# Side-chain swaps in an antibody against a Sphingobacteriaceae barrel protein

The target is a stress responsive alpha/beta barrel protein from Sphingobacteriaceae, possibly one domain of the full protein. The site is a mostly helical surface, rich in charged residues and bordered by strands with hydrophobic side chains.

Target sequence: MNKELLHSVLFWLDPALPAEEVENFKGFFEELEKIPTVKKLQFGRAASTGERAVVDNSFTYSMVATFASLEDHDSYQEDDLHHRAIEKYSKYWTKVVVHDMLVI

The binder is an antibody Fv, numbered sequentially along each chain.

Starting design: VH: QVQLLQGGAGLLKPSETLSLTCAVYGGSVNAFVLSWIRQPPGKGLEWIGEINNNGNTNYNPSLESRISISVDTSKNQVFLRVRFVTAADTAVYFCSGGYSILYPYFGFSIWGQGTMVTVSS VL: DIVMTQSPLSLPVTPGEPASISCRSSQSLVDDRGRNYLVWYLQKPGQAPHLLIYLAKKRKSGVPGRFSGSGSGTDFTLKISRVEVEDVGVYYCMQSLQDPLTFGQGTKLEIK

The predicted pose of the binder on its target:
Amino acid sequence: MNKELLHSVLFWLDPALPAEEVENFKGFFEELEKIPTVKKLQFGRAASTGERAVVDNSFTYSMVATFASLEDHDSYQEDDLHHRAIEKYSKYWTKVVVHDMLVI
Amino acid sequence: QVQLLQGGAGLLKPSETLSLTCAVYGGSVNAFVLSWIRQPPGKGLEWIGEINNNGNTNYNPSLESRISISVDTSKNQVFLRVRFVTAADTAVYFCSGGYSILYPYFGFSIWGQGTMVTVSS
Amino acid sequence: DIVMTQSPLSLPVTPGEPASISCRSSQSLVDDRGRNYLVWYLQKPGQAPHLLIYLAKKRKSGVPGRFSGSGSGTDFTLKISRVEVEDVGVYYCMQSLQDPLTFGQGTKLEIK
């Protein structure tokens, strides 16, 4: 039985972007949802969960995509839709951090 | 839509320092892993080195002692310096980039126009 | 360093005919997940190279369908099913498995 993979990504957008362009960025995640091996995709803005030393809510958007396997994640990363979405929306971000988790 | 525009002086004397710039338009320098690649006249391509979005560099061992690659995020630019140049450093120098979120899967999808550098004796 | 060897180095073709370019690496370009870190570029006269094929077989968006990549491990091929005049230039393979990144010597495709 293959273990699921959670692909977690934090995006910092260009602070000079107008609010309408920041809102427009959710179109990136809407394109990524179309990729066949994405089992589930959730995205949103940073939450106001308090100021503790371990909390980094400085990102603009966060995304978590669930894959049924490492193979499905590889297929997502190599998909032409993924590449095209990156080409279209990469102008929006200035920093990206990725964490991949194999679910136990 | 993302463009790499190169600058810097193209004529040097031996032992001088080569300094080139690569400016990113239509996106952030931090979205890319940027490389310098050179091509001596009539010859093939040689990878010089790269700088990633965290500021970490990797250099071709053949050049490592003489080169540095740096980034200035406030100017949205990457720089190449090559110290103690000789005639062997005569080449067209390209900056090129891959999206850091995709690298290394997709190679260099974005290229600057190239800068001819001539080292006279 | 991984040595990349292309053949032929010069490839004269008649428009409408197929072309095939070979690239061989001194060691396997396959990772533990089965990906082949082989890239093909075309450098048209007077231009920077541009990306054609990545991961040995995948065509970059906008590249004509007459281009295809194949191969695995140490042996790779770029094929053009019907050569057109705009295909002239120098074709390079590159490995992206490990530093330093290295290119083949180039294959100059010319119309005869």

Nothing here was measured in a lab: the structures are computed, and each effect is judged from the predicted interface. Every mutant is compared with the parent sequence, meaning the best design so far.

## Heavy-chain Y99L + light-chain Y54N

This pair is predicted to be strongly deleterious. In the parent sequence, heavy-chain Y99 in CDR-H3 rests against the target's I86, E87 and S90, while light-chain Y54 in the framework grazes target E78 and D80. The mutant cannot be placed reliably on the target. Losing either aromatic ring could be responsible.

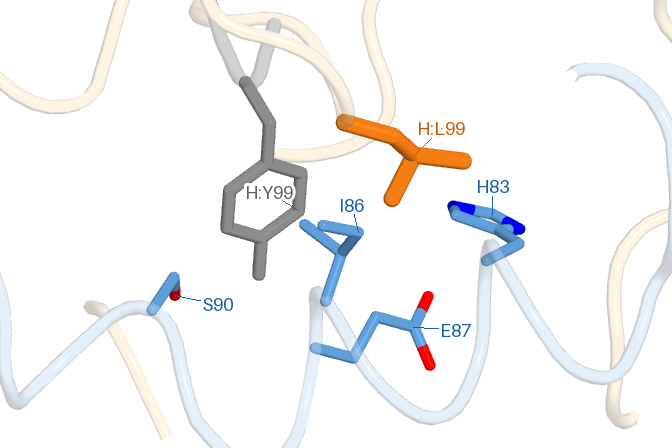
Heavy-chain Y99L is laid onto the parent pose near target H83, I86, E87 and S90, with the old side chain gray, the new one orange and target residues blue. In every panel, a dashed line is a polar contact in that particular model; the text follows the consensus of the predictions, so the two can differ.

## Heavy-chain G26A + F106L

The predicted effect is neutral, so the parent sequence stays. Heavy-chain position 26 in CDR-H1 only brushes target K91 as either residue. In CDR-H3, leucine keeps the phenylalanine's contact with target H83 but loses E78. A new hydrogen bond from light-chain K58 to that glutamate's backbone may compensate.

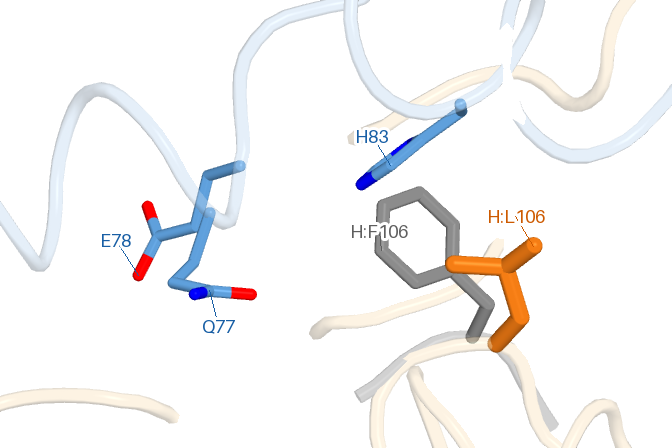
Heavy-chain F106L is shown with target Q77, E78 and H83.

## Heavy-chain Y105Q + light-chain K58R

Together these swaps are predicted to be highly deleterious. Heavy-chain Y105 in CDR-H3 lies against target Q77, whereas glutamine merely skims D74. Light-chain position 58 in CDR-L2 trades packing on target E78 for a salt bridge to D74. The binder shifts, and heavy-chain I101 leaves target F11. A new salt bridge does not guarantee a better interface.

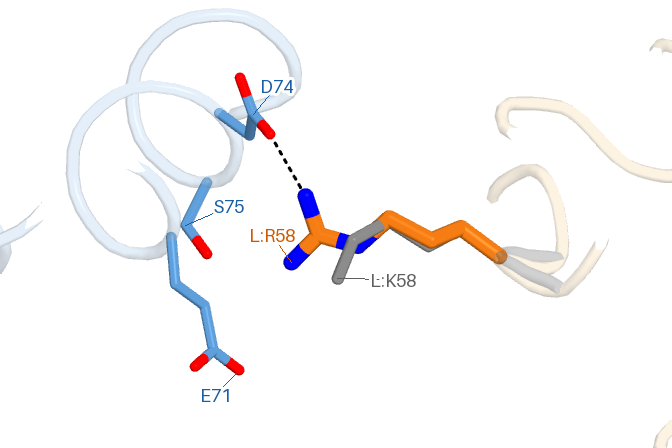
Light-chain K58R appears near target E71, D74 and S75, with the old binder laid onto the new pose.

## Heavy-chain Y105K

On its own, this swap is predicted to be strongly deleterious. Where the tyrosine met target Q77, the lysine mutant has no dependable pose. Since the glutamine mutant also fared badly, the ring may supply packing or loop support that flexible polar side chains cannot.

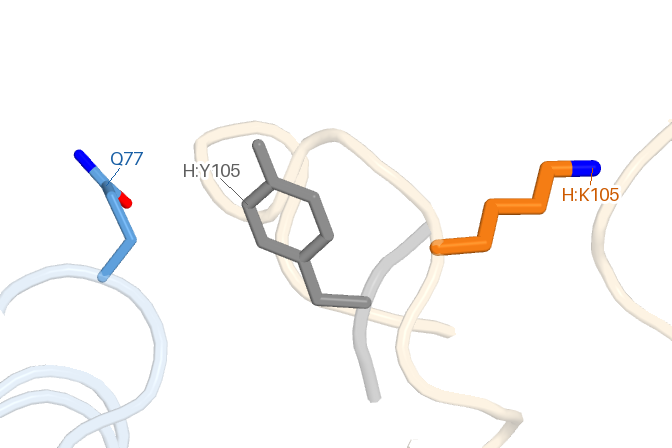
Heavy-chain Y105K is laid onto the parent pose beside target Q77.

## Heavy-chain N30F + L102Y

A deleterious effect is predicted. In CDR-H1, heavy-chain N30 hydrogen-bonds to the backbone of target T94; phenylalanine instead leans on T94 and bonds through its own backbone to W93. In CDR-H3, heavy-chain L102 sits on target H83 and I86, but tyrosine reaches H7, H73 and Q77 and hydrogen-bonds to D100. The extra bulk may be what displaces the binder, again separating heavy-chain I101 from target F11.

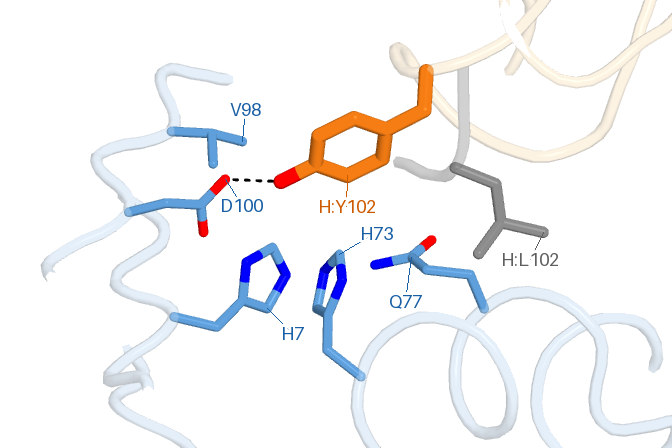
Heavy-chain L102Y is shown among target H7, H73, Q77, V98 and D100, with the old binder laid onto the new pose.

## Light-chain K58N

This swap is predicted to be neutral and is not kept. The shorter asparagine gives up the lysine's packing on target E78, while light-chain R33 gains a salt bridge to target E71. The lysine's contact appears dispensable.

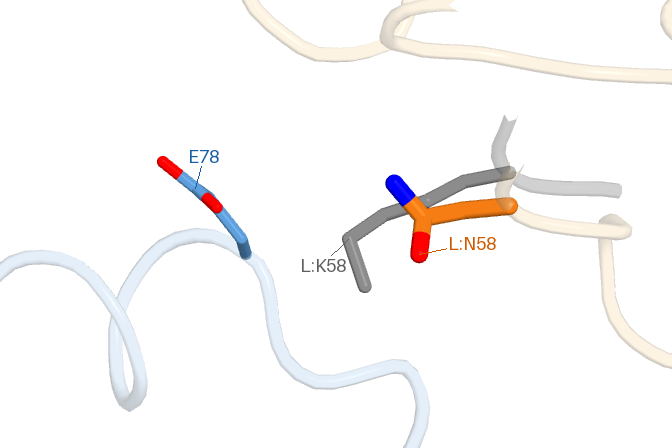
Light-chain K58N is shown beside target E78.

## Heavy-chain G26D + Y99R

The prediction for this mutant is strongly deleterious. Aspartate, like glycine, hardly reaches target K91. Arginine makes no lasting contact where the tyrosine covered target I86, E87 and S90, despite the nearby negative charge. The pose moves, and heavy-chain I101 loses target F11 and I86. The missing ring is the likelier cause, though it is not tested alone.

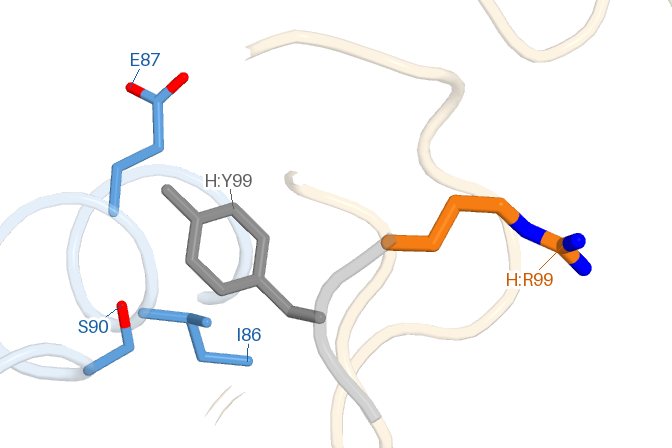
Heavy-chain Y99R is shown with target I86, E87 and S90.

## Heavy-chain Y99S + light-chain K60Y

These swaps are predicted to be deleterious. The small serine only grazes target I86 and W93. Light-chain K60 in CDR-L2 lies on target H83 and forms a salt bridge with E87; tyrosine just packs against E87. Both swaps probably loosen the hold on this helix, and new polar contacts from light-chain K58 do not make up the difference.

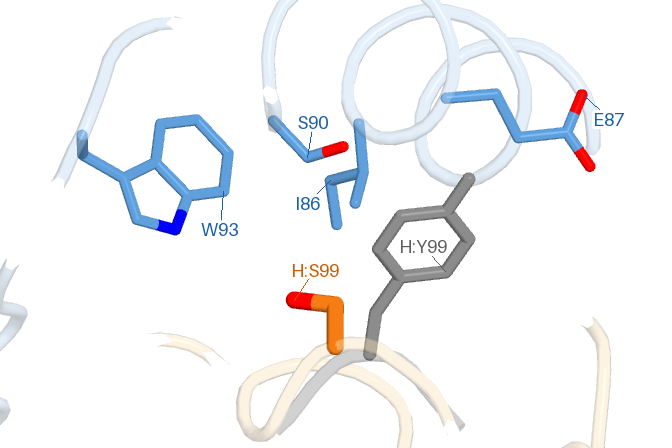
Heavy-chain Y99S is shown with target I86, E87, S90 and W93.

## Heavy-chain S28I

Isoleucine here is predicted to be deleterious. The serine in CDR-H1 fits against target T94, but its replacement makes only glancing contact with W93 and T94, and heavy-chain I101 loses target F11. A branched, nonpolar side chain may fit this edge poorly.

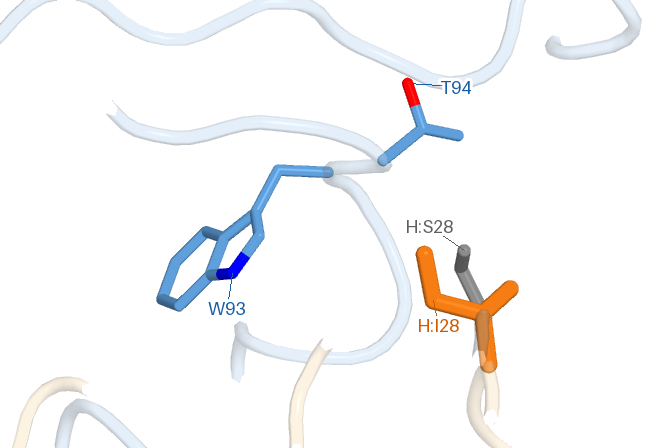
Heavy-chain S28I is shown near target W93 and T94.

## Heavy-chain V33Y

This swap is predicted to be beneficial, and the mutant becomes the parent sequence. Neither residue at this CDR-H1 position touches the target steadily. Elsewhere, heavy-chain Y103 and F106 settle against target Q77, while light-chain R35 stops packing on target E78. The tyrosine may act indirectly by supporting CDR-H3, but its own contacts do not explain the gain.

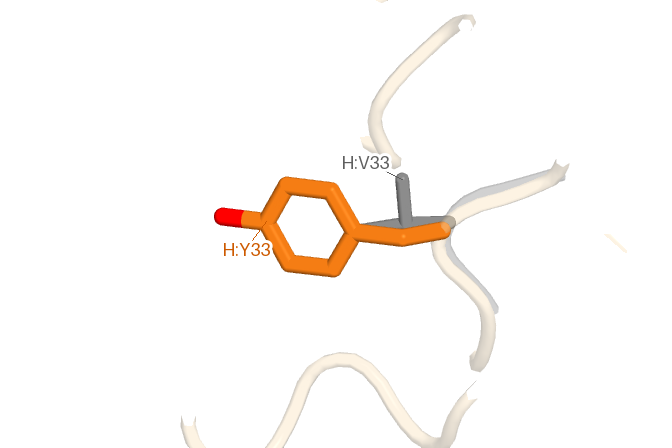
Heavy-chain V33Y is shown with no target residue close enough to draw.

## Heavy-chain G27V + light-chain R33S

The pair is predicted to be deleterious. Heavy-chain G27 in CDR-H1 brushes target K91, whereas valine skims I86, E87 and S90 in a different pose. In CDR-L1, serine loses the arginine's salt bridge to target D74 and scarcely reaches L70. Either the lost charge or the lost flexibility of glycine could matter.

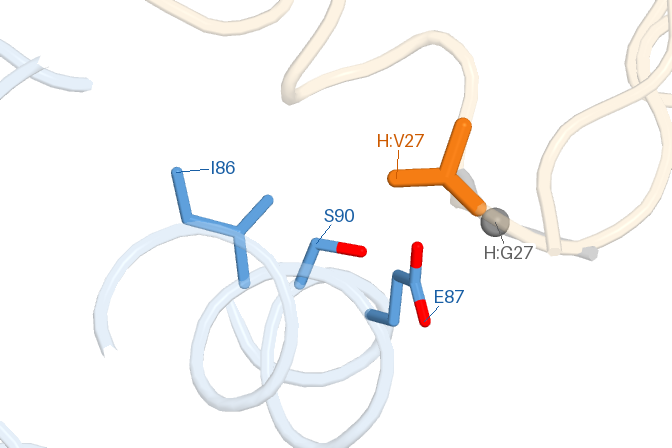
Heavy-chain G27V appears near target I86, E87 and S90, with the old binder laid onto the new pose.

## Heavy-chain S28H + I101L

A beneficial effect is predicted, and both swaps are carried forward. Histidine keeps the serine's contact with target T94 and also packs on and hydrogen-bonds to D14, a bond that an isoleucine side chain cannot offer. In CDR-H3, leucine retains target F11, I86 and W93 but releases V96. The new polar contact is a plausible source of the gain, although the swaps are not separated.

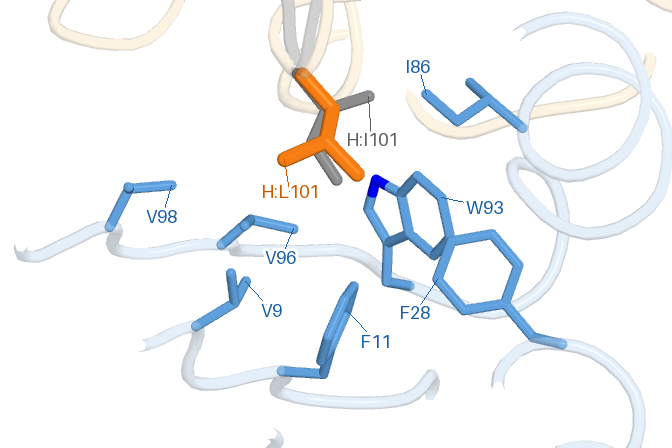
Heavy-chain I101L is shown among target V9, F11, F28, I86, W93, V96 and V98.

## Heavy-chain F106L + light-chain Y54Q

This combination is predicted to be deleterious. Heavy-chain F106 now spans target Q77, E78 and H83, and leucine keeps only E78. Light-chain Y54 now hydrogen-bonds to the target's E78 backbone and to H83, also packing on the latter; glutamine engages only E78. The binder shifts, and heavy-chain H28 loses target D14 and T94. Because F106L was tolerated earlier, suspicion falls on Y54Q or on removing both rings, though the parent sequence has since changed.

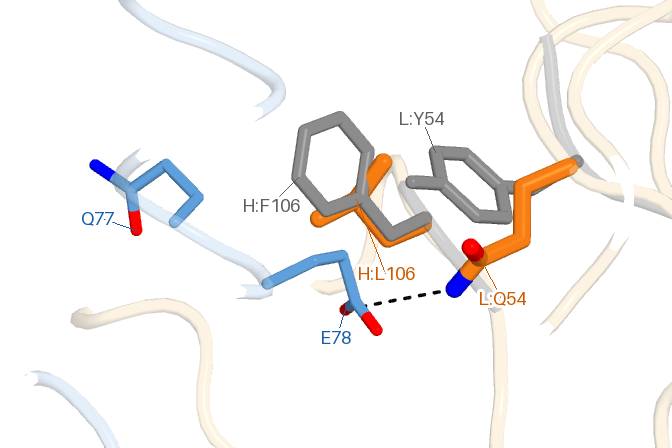
Heavy-chain F106L and light-chain Y54Q appear near target Q77 and E78, with the old binder laid onto the new pose.

## Heavy-chain N30G + light-chain R35K

These swaps are predicted to be beneficial and both enter the parent sequence. Heavy-chain N30 by now only grazes target T94, and glycine similarly brushes T94 and K95. In CDR-L1, arginine forms a salt bridge with target D74, while lysine packs on D74 and pairs with both D74 and E78. Heavy-chain H28 also gains a hydrogen bond to the target's K91 backbone, and heavy-chain A31 meets target W93. Better charge pairing, a freer CDR-H1, or both may be at work.

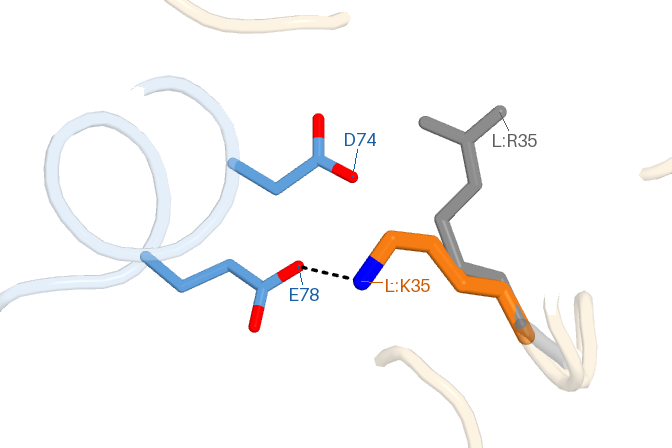
Light-chain R35K is shown with target D74 and E78.

## Heavy-chain Y103S + light-chain L55A

The outcome is predicted to be neutral, leaving the parent sequence in place. Serine in CDR-H3 gives up target Q77, and alanine in CDR-L2 retains only a faint touch on target E78. Heavy-chain H28 loses its hydrogen bonds, but new ones may offset this: heavy-chain N53 reaches the target's V96 backbone, and heavy-chain Y105 reaches target E78.

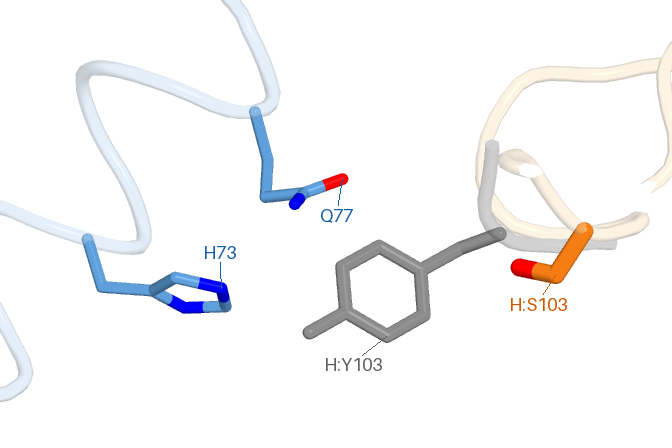
Heavy-chain Y103S is shown near target H73 and Q77.

## Heavy-chain Y99G + light-chain S61D

This mutant is predicted to be severely deleterious. Glycine leaves nothing to cover target I86, E87 and S90. In CDR-L2, aspartate exchanges the serine's hydrogen bond to target D80 for a salt bridge with R84. Heavy-chain F106 and light-chain Y54 both lose contacts with target E78. Every mutant lacking heavy-chain Y99 fares worse, which suggests the ring matters, although each carries a second swap.

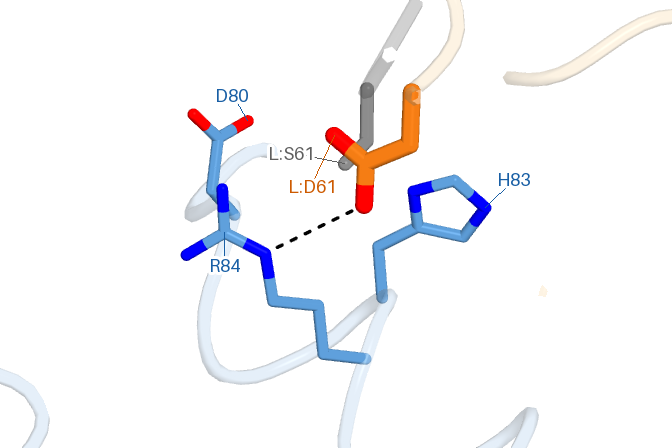
Light-chain S61D is shown with target D80, H83 and R84.

## The final design

The best design carries heavy-chain S28H + N30G + V33Y + I101L and light-chain R35K. It is predicted to be far better than the start, with a confidently modelled interface.

Final sequence: VH: QVQLLQGGAGLLKPSETLSLTCAVYGGHVGAFYLSWIRQPPGKGLEWIGEINNNGNTNYNPSLESRISISVDTSKNQVFLRVRFVTAADTAVYFCSGGYSLLYPYFGFSIWGQGTMVTVSS VL: DIVMTQSPLSLPVTPGEPASISCRSSQSLVDDRGKNYLVWYLQKPGQAPHLLIYLAKKRKSGVPGRFSGSGSGTDFTLKISRVEVEDVGVYYCMQSLQDPLTFGQGTKLEIK

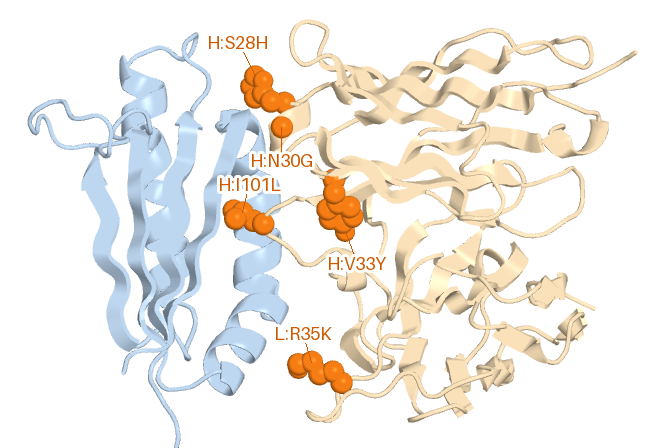
The final complex shows the target in pale blue and the binder in pale orange, with side chains that differ from the start as orange spheres.

## What this target wants

The predictions favor a hydrophobic center. Heavy-chain L101 sits among target F11, F28, I86 and W93, with heavy-chain L102 on target H83 and I86 and the ring of heavy-chain Y99 across target I86, E87 and S90. Heavy-chain F106 and light-chain Y54 cover the target's E78 and H83 region. Tyrosine is also favored at heavy-chain 33 and 105, though neither makes steady target contact in the final model.

Around this center, the predictions favor complementary polar groups: light-chain R33 and K35 facing the target's D74 and E78 patch, light-chain K60 facing target E87, and hydrogen-bond donors at light-chain 61 and heavy-chain 28 facing target D80 and D14, respectively. Light-chain 55 and 58 and heavy-chain 103 appear more forgiving.

The clearest things to avoid are lysine at heavy-chain 105 and isoleucine at heavy-chain 28. Paired swaps also argue against replacing heavy-chain Y99 or light-chain Y54, adding bulk at heavy-chain 30 and 102, or accepting a new salt bridge at the cost of central packing.